Interviewer: The target is the calponin-homology (CH) domain of fimbrin from Schizosaccharomyces pombe: EEERREFIKHINSVLAGDPDVGSRVPINTETFEFFDQCKDGLILSKLINDSVPDTIDERVLNKQRNNKPLDNFKCIENNNVVINSAKAMGGISITNIGAGDILEGREHLILGLVWQIIRRGL

The starting design is a 69-residue minibinder: DAPRELYLLGKRMFSLFKLAIEKGSESSKKKFYDFIEAMEPTIKEYGFKDDGELFQWYLENKEELKKFQ

Structure prediction before any mutation:
């Protein structure tokens, strides 16, 4: 709970004004909507690039158009980019989390990944 | 015992991490990294691959361990 709140606060701070996801920020720290916001992979992709600039070529990401939610297949494509890029960053040990877990909103798996991404950028 | 020690270790890791992201200073970041580096042998002795695996365990178990302290 405290960990979720602190991660969301950090994410809100570093993604404010982002051209792709900035309208979704600030994410409510007192609810679990963060996990729903992570499902399309865009929040986590941007967090990766904040931690290690230019890790993800953002042109490969499926992006929301006309405020229409991405379908599940486009979400999985983005989350595969998240997982593969996190593995490639160095200093990150990705165990037991895949793109499907992010799509399913698996809370502790997502928070464990966020820990490693933010830590890598410190 | 081992579960209590792991809980306290995870709690300390997060406390230093929180300070590092809140202050953003090089000294707070260094304190965090120095702690992780110093604790690496202990983390591996408990059977975790690294601090990330320990933190995952901490997240999954902390509520149960809080109740029994």
């Amino acid at each position: 709970e405290e960990e979720r709140r602190e991660f969301i606060k950090h994410i809100n701070s570093v993604l404010a004004g982002d051209p792709d996801v900035g309208s979704r920020v600030p994410i409510n720290t007192e609810t679990f909507e963060f996990f729903d916001q992570c499902k399309d992979g865009l929040i986590l992709s941007k967090l990766i690039n904040d931690s290690v600039p230019d890790t993800i070529d953002e042109r490969v990401l499926n992006k929301q158009r006309n405020n229409k939610p991405l379908d599940n297949f486009k979400c999985i494509e983005n989350n595969n980019v998240v997982i593969n890029s996190a593995k490639a960053m160095g200093g990150i040990s990705i165990t037991n989390i895949g793109a499907g877990d992010i799509l399913e909103g698996r809370e502790h798996l997502i928070l464990g990944l966020v820990w490693q991404i933010i830590r890598r950028g410190l | 015992d081992a579960p209590r020690e792991l809980y306290l270790l995870g709690k300390r890791m997060f406390s230093l991490f929180k300070l590092a992201i809140e202050k953003g200073s090089e000294s707070s970041k260094k304190k965090f990294y120095d702690f992780i580096e110093a604790m690496e042998p202990t983390i591996k002795e408990y059977g975790f691959k690294d601090d990330g695996e320990l933190f995952q365990w901490y997240l999954e178990n902390k509520e149960e361990l809080k109740k029994f302290q």

Every structure and binding outcome here comes from prediction rather than measurement.

Take binder phenylalanine 17 to valine, isoleucine 21 to valine, phenylalanine 55 to tryptophan and tyrosine 58 to phenylalanine. Do they undermine what the parent sequence does well?

Designer: Yes, predicted binding suffers, so they are dropped. In helix 1, Phe17 touches the target's Phe7, Trp115, Ile118, Arg119 and Leu122, whereas Val17 reaches only Trp115. Val21 also loses target Leu122. In helix 3, Trp55 keeps the same partners, but Phe58 cannot hydrogen-bond to target Glu3. The valines probably underfill a hydrophobic patch, though neither is tested alone.

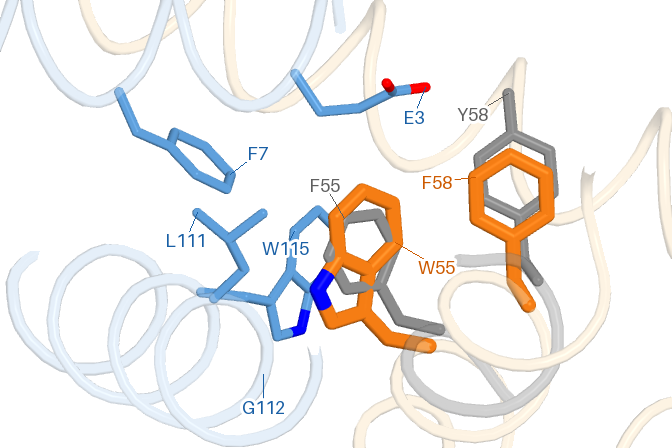
Phenylalanine 55 to tryptophan and tyrosine 58 to phenylalanine, with old side chains gray, new ones orange and target residues, including Glu3, Phe7 and Trp115, blue. In every panel, a dashed line is a polar contact in that particular model; a bond that most other predictions lack is treated as absent in the text.

Interviewer: Is binding impaired by tyrosine 58 to phenylalanine alone?

Designer: No, it's predicted to be preserved. Removing the hydroxyl costs the hydrogen bond to target Glu3, which seems dispensable here. When a variant merely ties, the parent sequence stays.

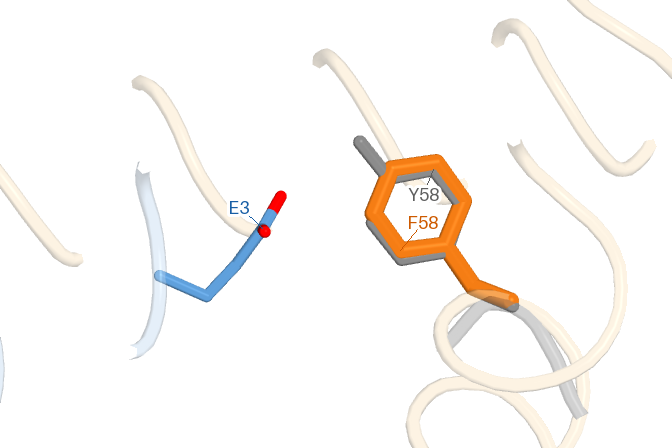
Tyrosine 58 to phenylalanine beside target Glu3.

Interviewer: Tell me whether glutamate 22 to proline leaves binding better or worse.

Designer: Neither; modelled binding looks about equal. This helix 1 position trades an uncomfortable like charge near target Glu6 for contact with target His10 and Ser13. However, binder Lys18 loses its salt bridge to Glu6, perhaps cancelling the benefit.

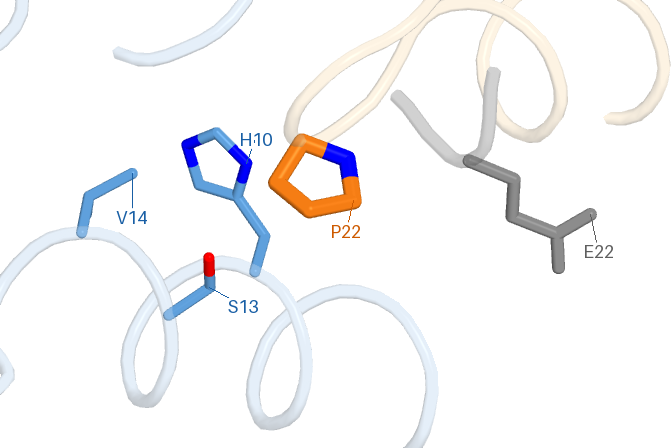
Glutamate 22 to proline near target His10 and Ser13, with the old binder laid onto the new pose.

Interviewer: After phenylalanine 14 to leucine, phenylalanine 17 to methionine, lysine 29 to aspartate and phenylalanine 55 to glutamate, does the binder bind more or less avidly?

Designer: Far less avidly, the prediction suggests, and the set is discarded. No reliable pose emerges, so contacts can't explain it. In the parent sequence, all three phenylalanines meet target Phe7, and Lys29 in helix 2 meets target Leu122. Burying a charge at 55 could be costly, but no mutation can be singled out.

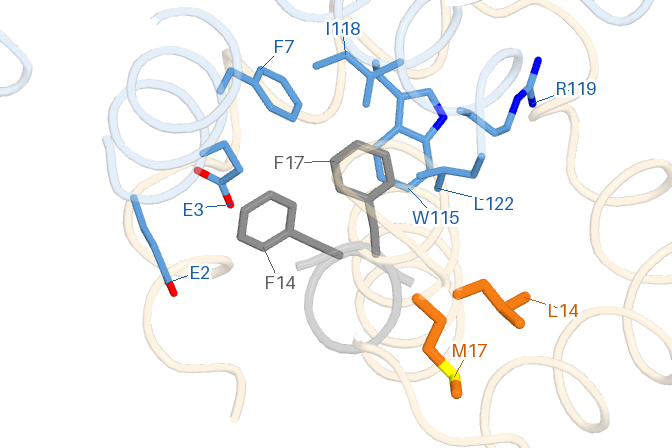
Phenylalanine 17 to methionine and phenylalanine 14 to leucine, laid onto the earlier pose near target Phe7 and Trp115.

Interviewer: If you tried aspartate 50 to leucine, what would you anticipate?

Designer: A steep decline in predicted binding. Binder Asp50, in a loop, hydrogen-bonds to target Ser93, which a leucine side chain cannot do. That polar link may help seat the loop, but the variant's placement is too uncertain to tell. Asp50 stays.

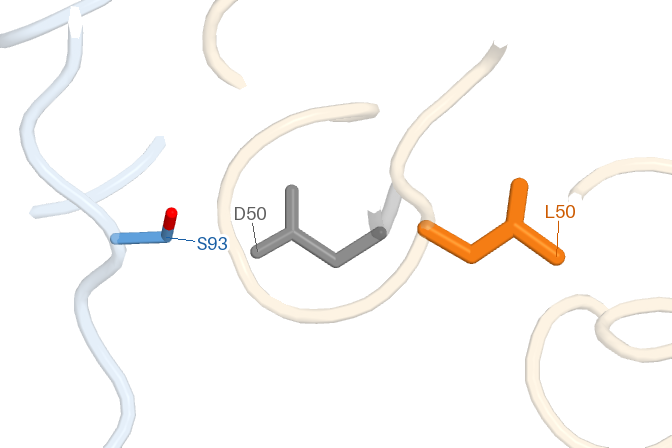
Aspartate 50 to leucine, laid onto the earlier pose beside target Ser93.

Interviewer: Do methionine 13 to leucine, aspartate 50 to tyrosine, leucine 59 to phenylalanine and glutamate 60 to aspartate undermine the parent sequence?

Designer: Yes, they weaken computed binding and aren't kept. Leu13 still meets target Trp115, Tyr50 hydrogen-bonds to the target backbone from Gly91 to Ser93, and Phe59 spreads onto target Phe7, Gly112 and Trp115. But the shorter Asp60 only grazes target His108, binder Asp51 loses its hydrogen bond to Trp115, and binder Phe55 leaves Phe7. The added bulk may displace useful neighbours.

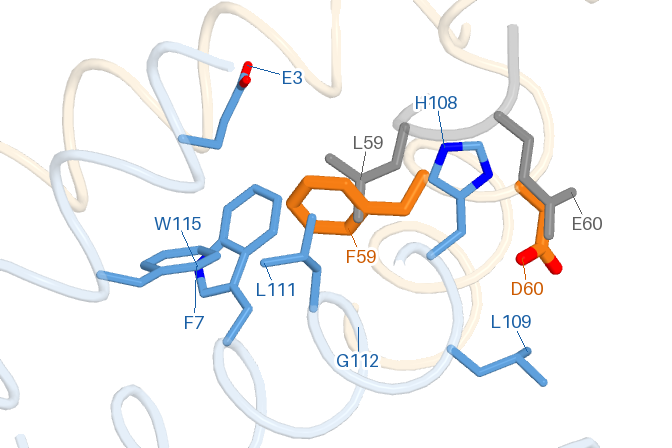
Leucine 59 to phenylalanine and glutamate 60 to aspartate near target Phe7, His108 and Trp115.

Interviewer: Is binding impaired by glutamine 56 to tryptophan?

Designer: No, it's expected to hold level. Gln56, in helix 3, touches target Leu109 and hydrogen-bonds to the His108 backbone. Tryptophan bonds to the backbone of both and reaches target Ser93, Asn96, Ile97 and Gly112. Meanwhile, binder Asp51 and Tyr58 lose their hydrogen bonds to the target, possibly offsetting the wider contact.

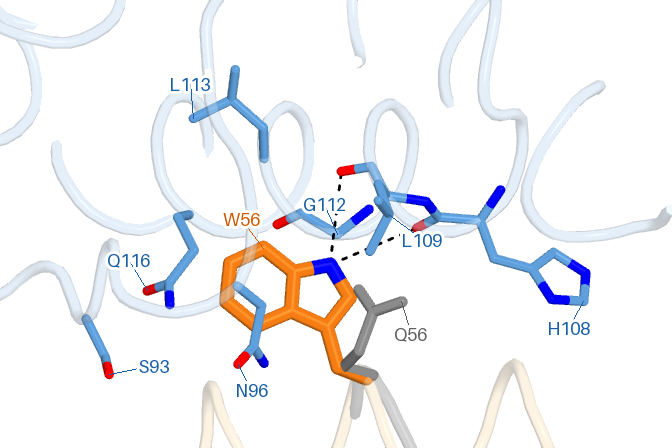
Glutamine 56 to tryptophan among target Ser93, Asn96, His108 and Leu109.

Interviewer: Tell me whether phenylalanine 32 to glutamate makes binding better or worse.

Designer: Neither; the predictions look about equal. Phe32, in helix 2, lies against target Trp115, Arg119 and Leu122. Glutamate keeps only Arg119 but forms a salt bridge with it, and binder Ile36 joins in touching that arginine. The charge pairing plausibly compensates for lost hydrophobic contact.

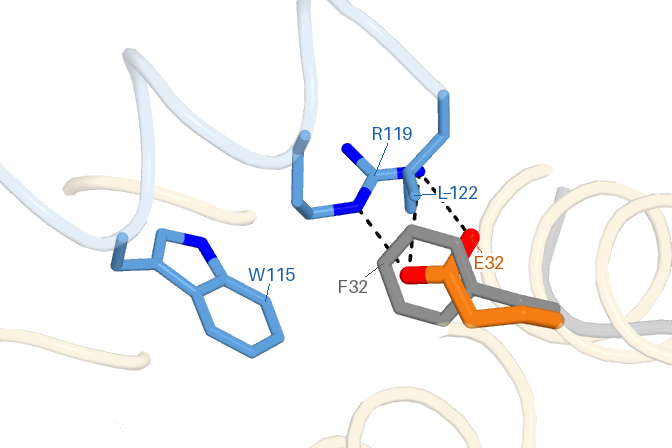
Phenylalanine 32 to glutamate beside target Trp115, Arg119 and Leu122.

Interviewer: After glutamate 22 to aspartate, is binding more or less avid?

Designer: Apparently neither; computed binding looks unchanged. The shorter side chain still holds a negative charge near target Glu6, so any repulsion probably persists.

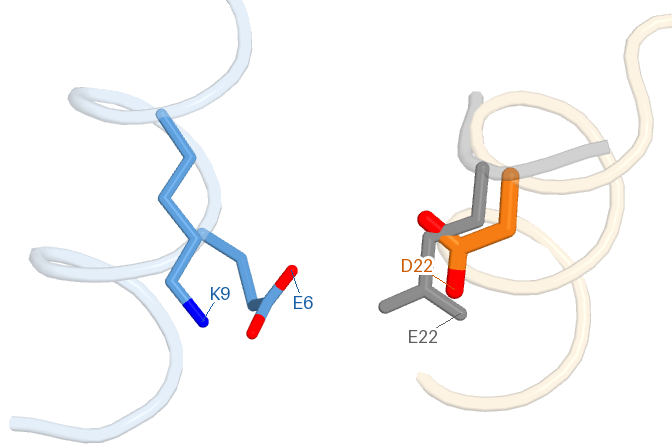
Glutamate 22 to aspartate near target Glu6 and Lys9.

Interviewer: What would you anticipate from lysine 18 to phenylalanine, tyrosine 33 to lysine, tyrosine 58 to phenylalanine and lysine 62 to proline?

Designer: A decline in modelled binding, so the parent sequence stands. Phe18 rests against the target but gives up salt bridges to its Glu2 and Glu6. Pro62 forfeits the bridge to target Glu3 and may distort helix 3, while Lys33 loses a hydrogen bond to the backbone of target Arg119. Removing positive charges from that acidic stretch is a likely contributor, though it isn't isolated.

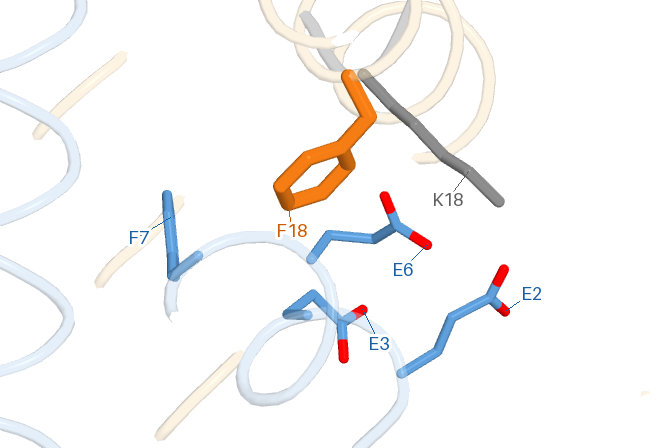
Lysine 18 to phenylalanine near target Glu2, Glu3, Glu6 and Phe7.

Interviewer: Does phenylalanine 14 to arginine undermine what the parent sequence does well?

Designer: Yes, in the prediction it does, so Phe14 stays. From helix 1, its ring covers target Glu2, Glu3, Glu6 and Phe7. Arginine makes salt bridges with Glu2 and Glu3 but abandons the other two, and binder Asp51 and Tyr58 lose their hydrogen bonds. Even among acidic neighbours, the ring's packing seems worth more than a complementary charge.

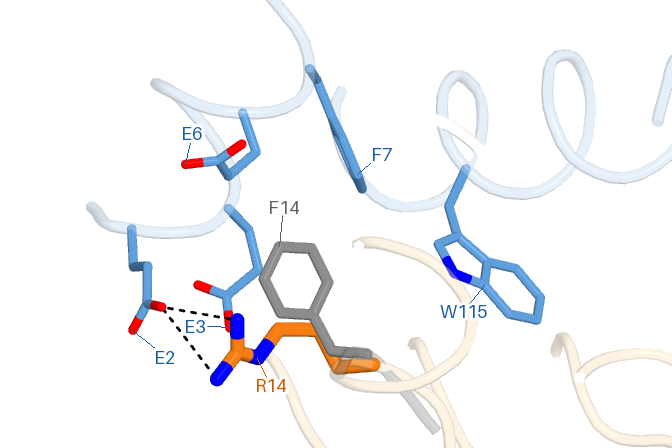
Phenylalanine 14 to arginine near target Glu2, Glu3, Glu6 and Phe7.

Interviewer: Is binding impaired by phenylalanine 55 to isoleucine?

Designer: No, it's preserved in the model. The smaller helix 3 residue lets go of target Glu3 and Phe7 but holds Trp115, which binder Phe14 now touches too. Hydrophobic cover for that tryptophan may be this position's main job.

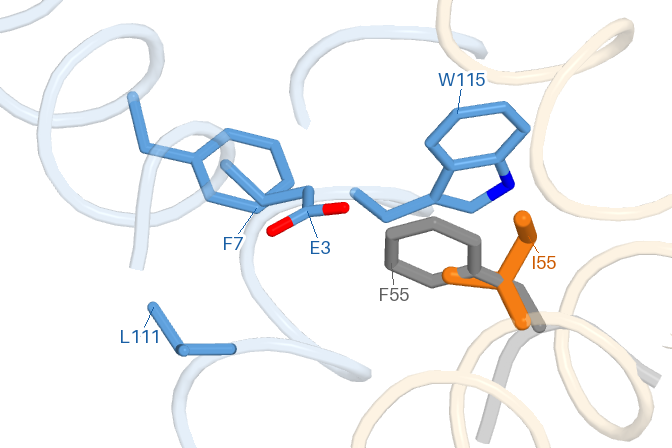
Phenylalanine 55 to isoleucine near target Glu3, Phe7 and Trp115.

Interviewer: Tell me whether glutamine 56 to valine leaves binding better or worse than in the parent sequence.

Designer: Better, by prediction, and Val56 enters the parent sequence. The contacts don't explain it: valine loses the hydrogen bond to the backbone of target His108 and only brushes His108, Leu109 and Gly112. Perhaps a compact side chain is easier to accommodate than glutamine or tryptophan.

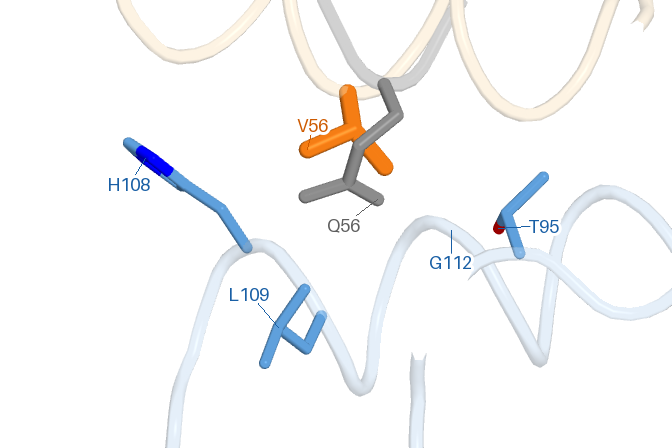
Glutamine 56 to valine near target His108, Leu109 and Gly112.

Interviewer: After phenylalanine 32 to lysine, does that binder bind more or less avidly?

Designer: Much less avidly, according to the prediction, so Phe32 remains. Lysine keeps target Leu122 but loses Trp115 and Arg119, and binder Phe17 and Tyr33 lose their hold on Arg119 too. Since glutamate is tolerated here in the earlier parent sequence, the sign of the charge probably matters, with lysine repelling the arginine.

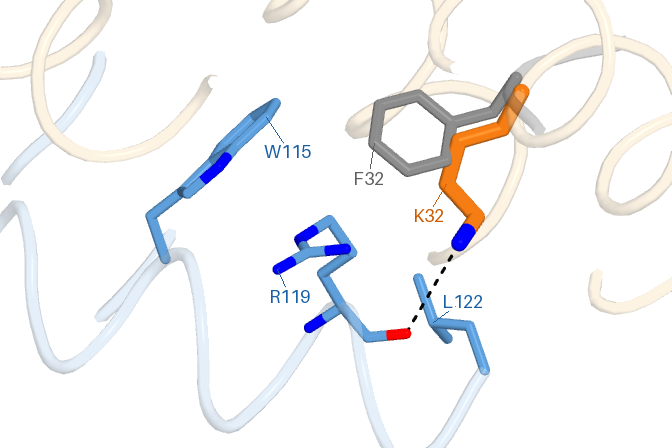
Phenylalanine 32 to lysine beside target Trp115, Arg119 and Leu122.

Interviewer: If you tried phenylalanine 17 to methionine alone, what would you anticipate?

Designer: An improvement in predicted binding, and it is carried forward. Methionine retains target Phe7, Trp115, Ile118, Arg119 and Leu122, while binder Ala20 gains contact with Leu122 and binder Tyr58 settles against target Glu3. A long, flexible hydrophobic chain may fit more comfortably than a ring while reaching further than valine. Its earlier appearance among other mutations conceals that benefit.

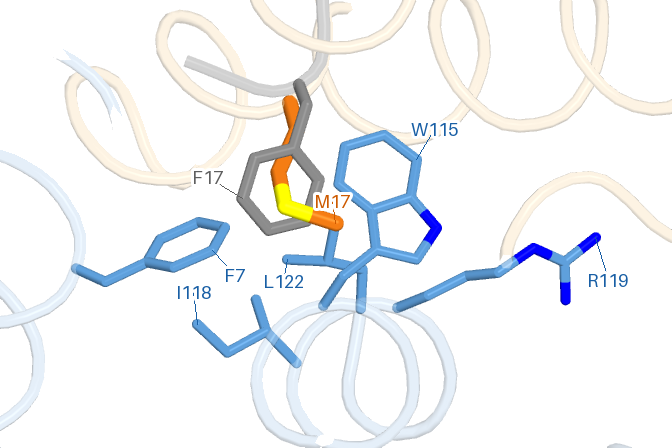
Phenylalanine 17 to methionine among target Phe7, Trp115, Ile118, Arg119 and Leu122.

Interviewer: Does tyrosine 58 to methionine undermine this parent sequence?

Designer: Yes, computed binding weakens, and the variant is set aside. Methionine touches target Glu3 without the hydrogen bond, and binder Lys62 stops packing against that glutamate. Phenylalanine loses the same bond harmlessly in the starting design, so the missing ring may matter more here.

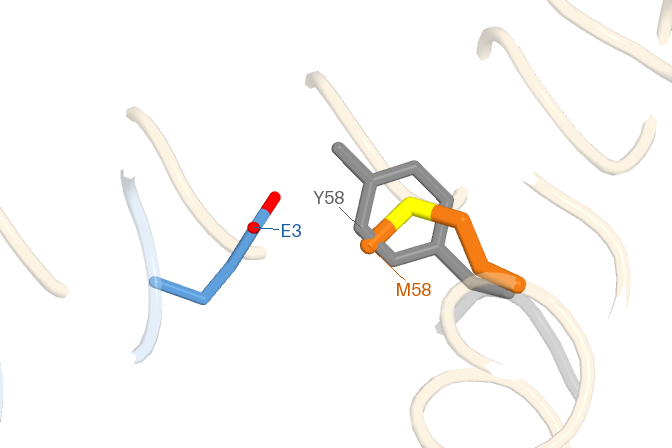
Tyrosine 58 to methionine beside target Glu3.

Interviewer: With tyrosine 33 to phenylalanine, tyrosine 58 to methionine, lysine 62 to arginine and glutamine 69 to aspartate, is binding impaired?

Designer: Not at all; it's predicted to be enhanced, and all four are kept. In helix 2, Phe33 exchanges a hydrogen bond to the backbone of target Arg119 for packing against that residue, while retaining Leu122. Arg62 maintains the salt bridge to target Glu3, Met58 hardly reaches Glu3, and Asp69, at the binder's end, makes no lasting contact. Binder Phe14 gains target Trp115, and binder Phe55 gains target Leu111 and Gly112. Closer hydrophobic packing may explain the gain, but credit belongs to the combination, since Met58 alone is unfavorable.

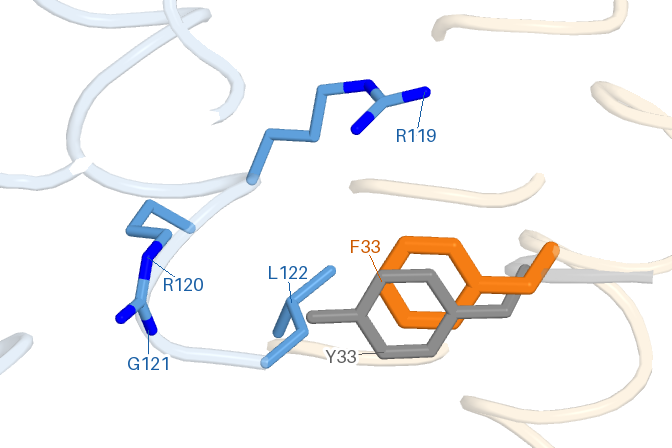
Tyrosine 33 to phenylalanine near target Arg119 and Leu122.

Interviewer: Which design is best overall?

Designer: That variant, which has a confidently modelled interface and is predicted to bind far better than the starting design. It carries Met17, Phe33, Val56, Met58, Arg62 and Asp69: DAPRELYLLGKRMFSLMKLAIEKGSESSKKKFFDFIEAMEPTIKEYGFKDDGELFVWMLENREELKKFD

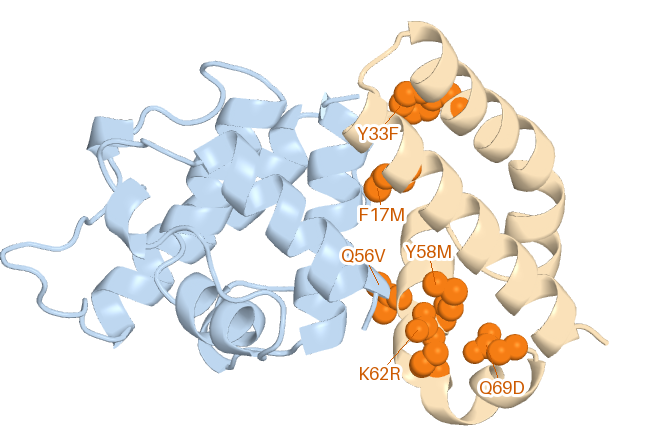
The whole final complex, with the target pale blue, the binder pale orange and side chains that differ from the start as orange spheres.

Interviewer: What does this target want from a binder?

Designer: The predictions favor hydrophobic cover over the target's Phe7, Trp115, Ile118 and Leu122 and along Arg119. On the binder, that means a ring at 14, flexible methionine at 17 and nonpolar side chains at 21 and 55, supported by phenylalanines at 32 and 33. Compact valine is preferred at 56.

Around that core, they favor positive binder residues at 18 and 62 facing target Glu2, Glu3 and Glu6. They also favor keeping binder Asp50, although its bond to target Ser93 is absent from the final model. Binder Asp51 links target Trp115 and Arg119 but is never varied.

On the binder, the predictions argue against lysine at 32, leucine at 50, arginine at 14 and methionine at 58 on its own. Less certainly, because the mutations come in groups, they discourage shrinking 17 and 21, putting a charge at 55, or removing the positive charges at 18 and 62.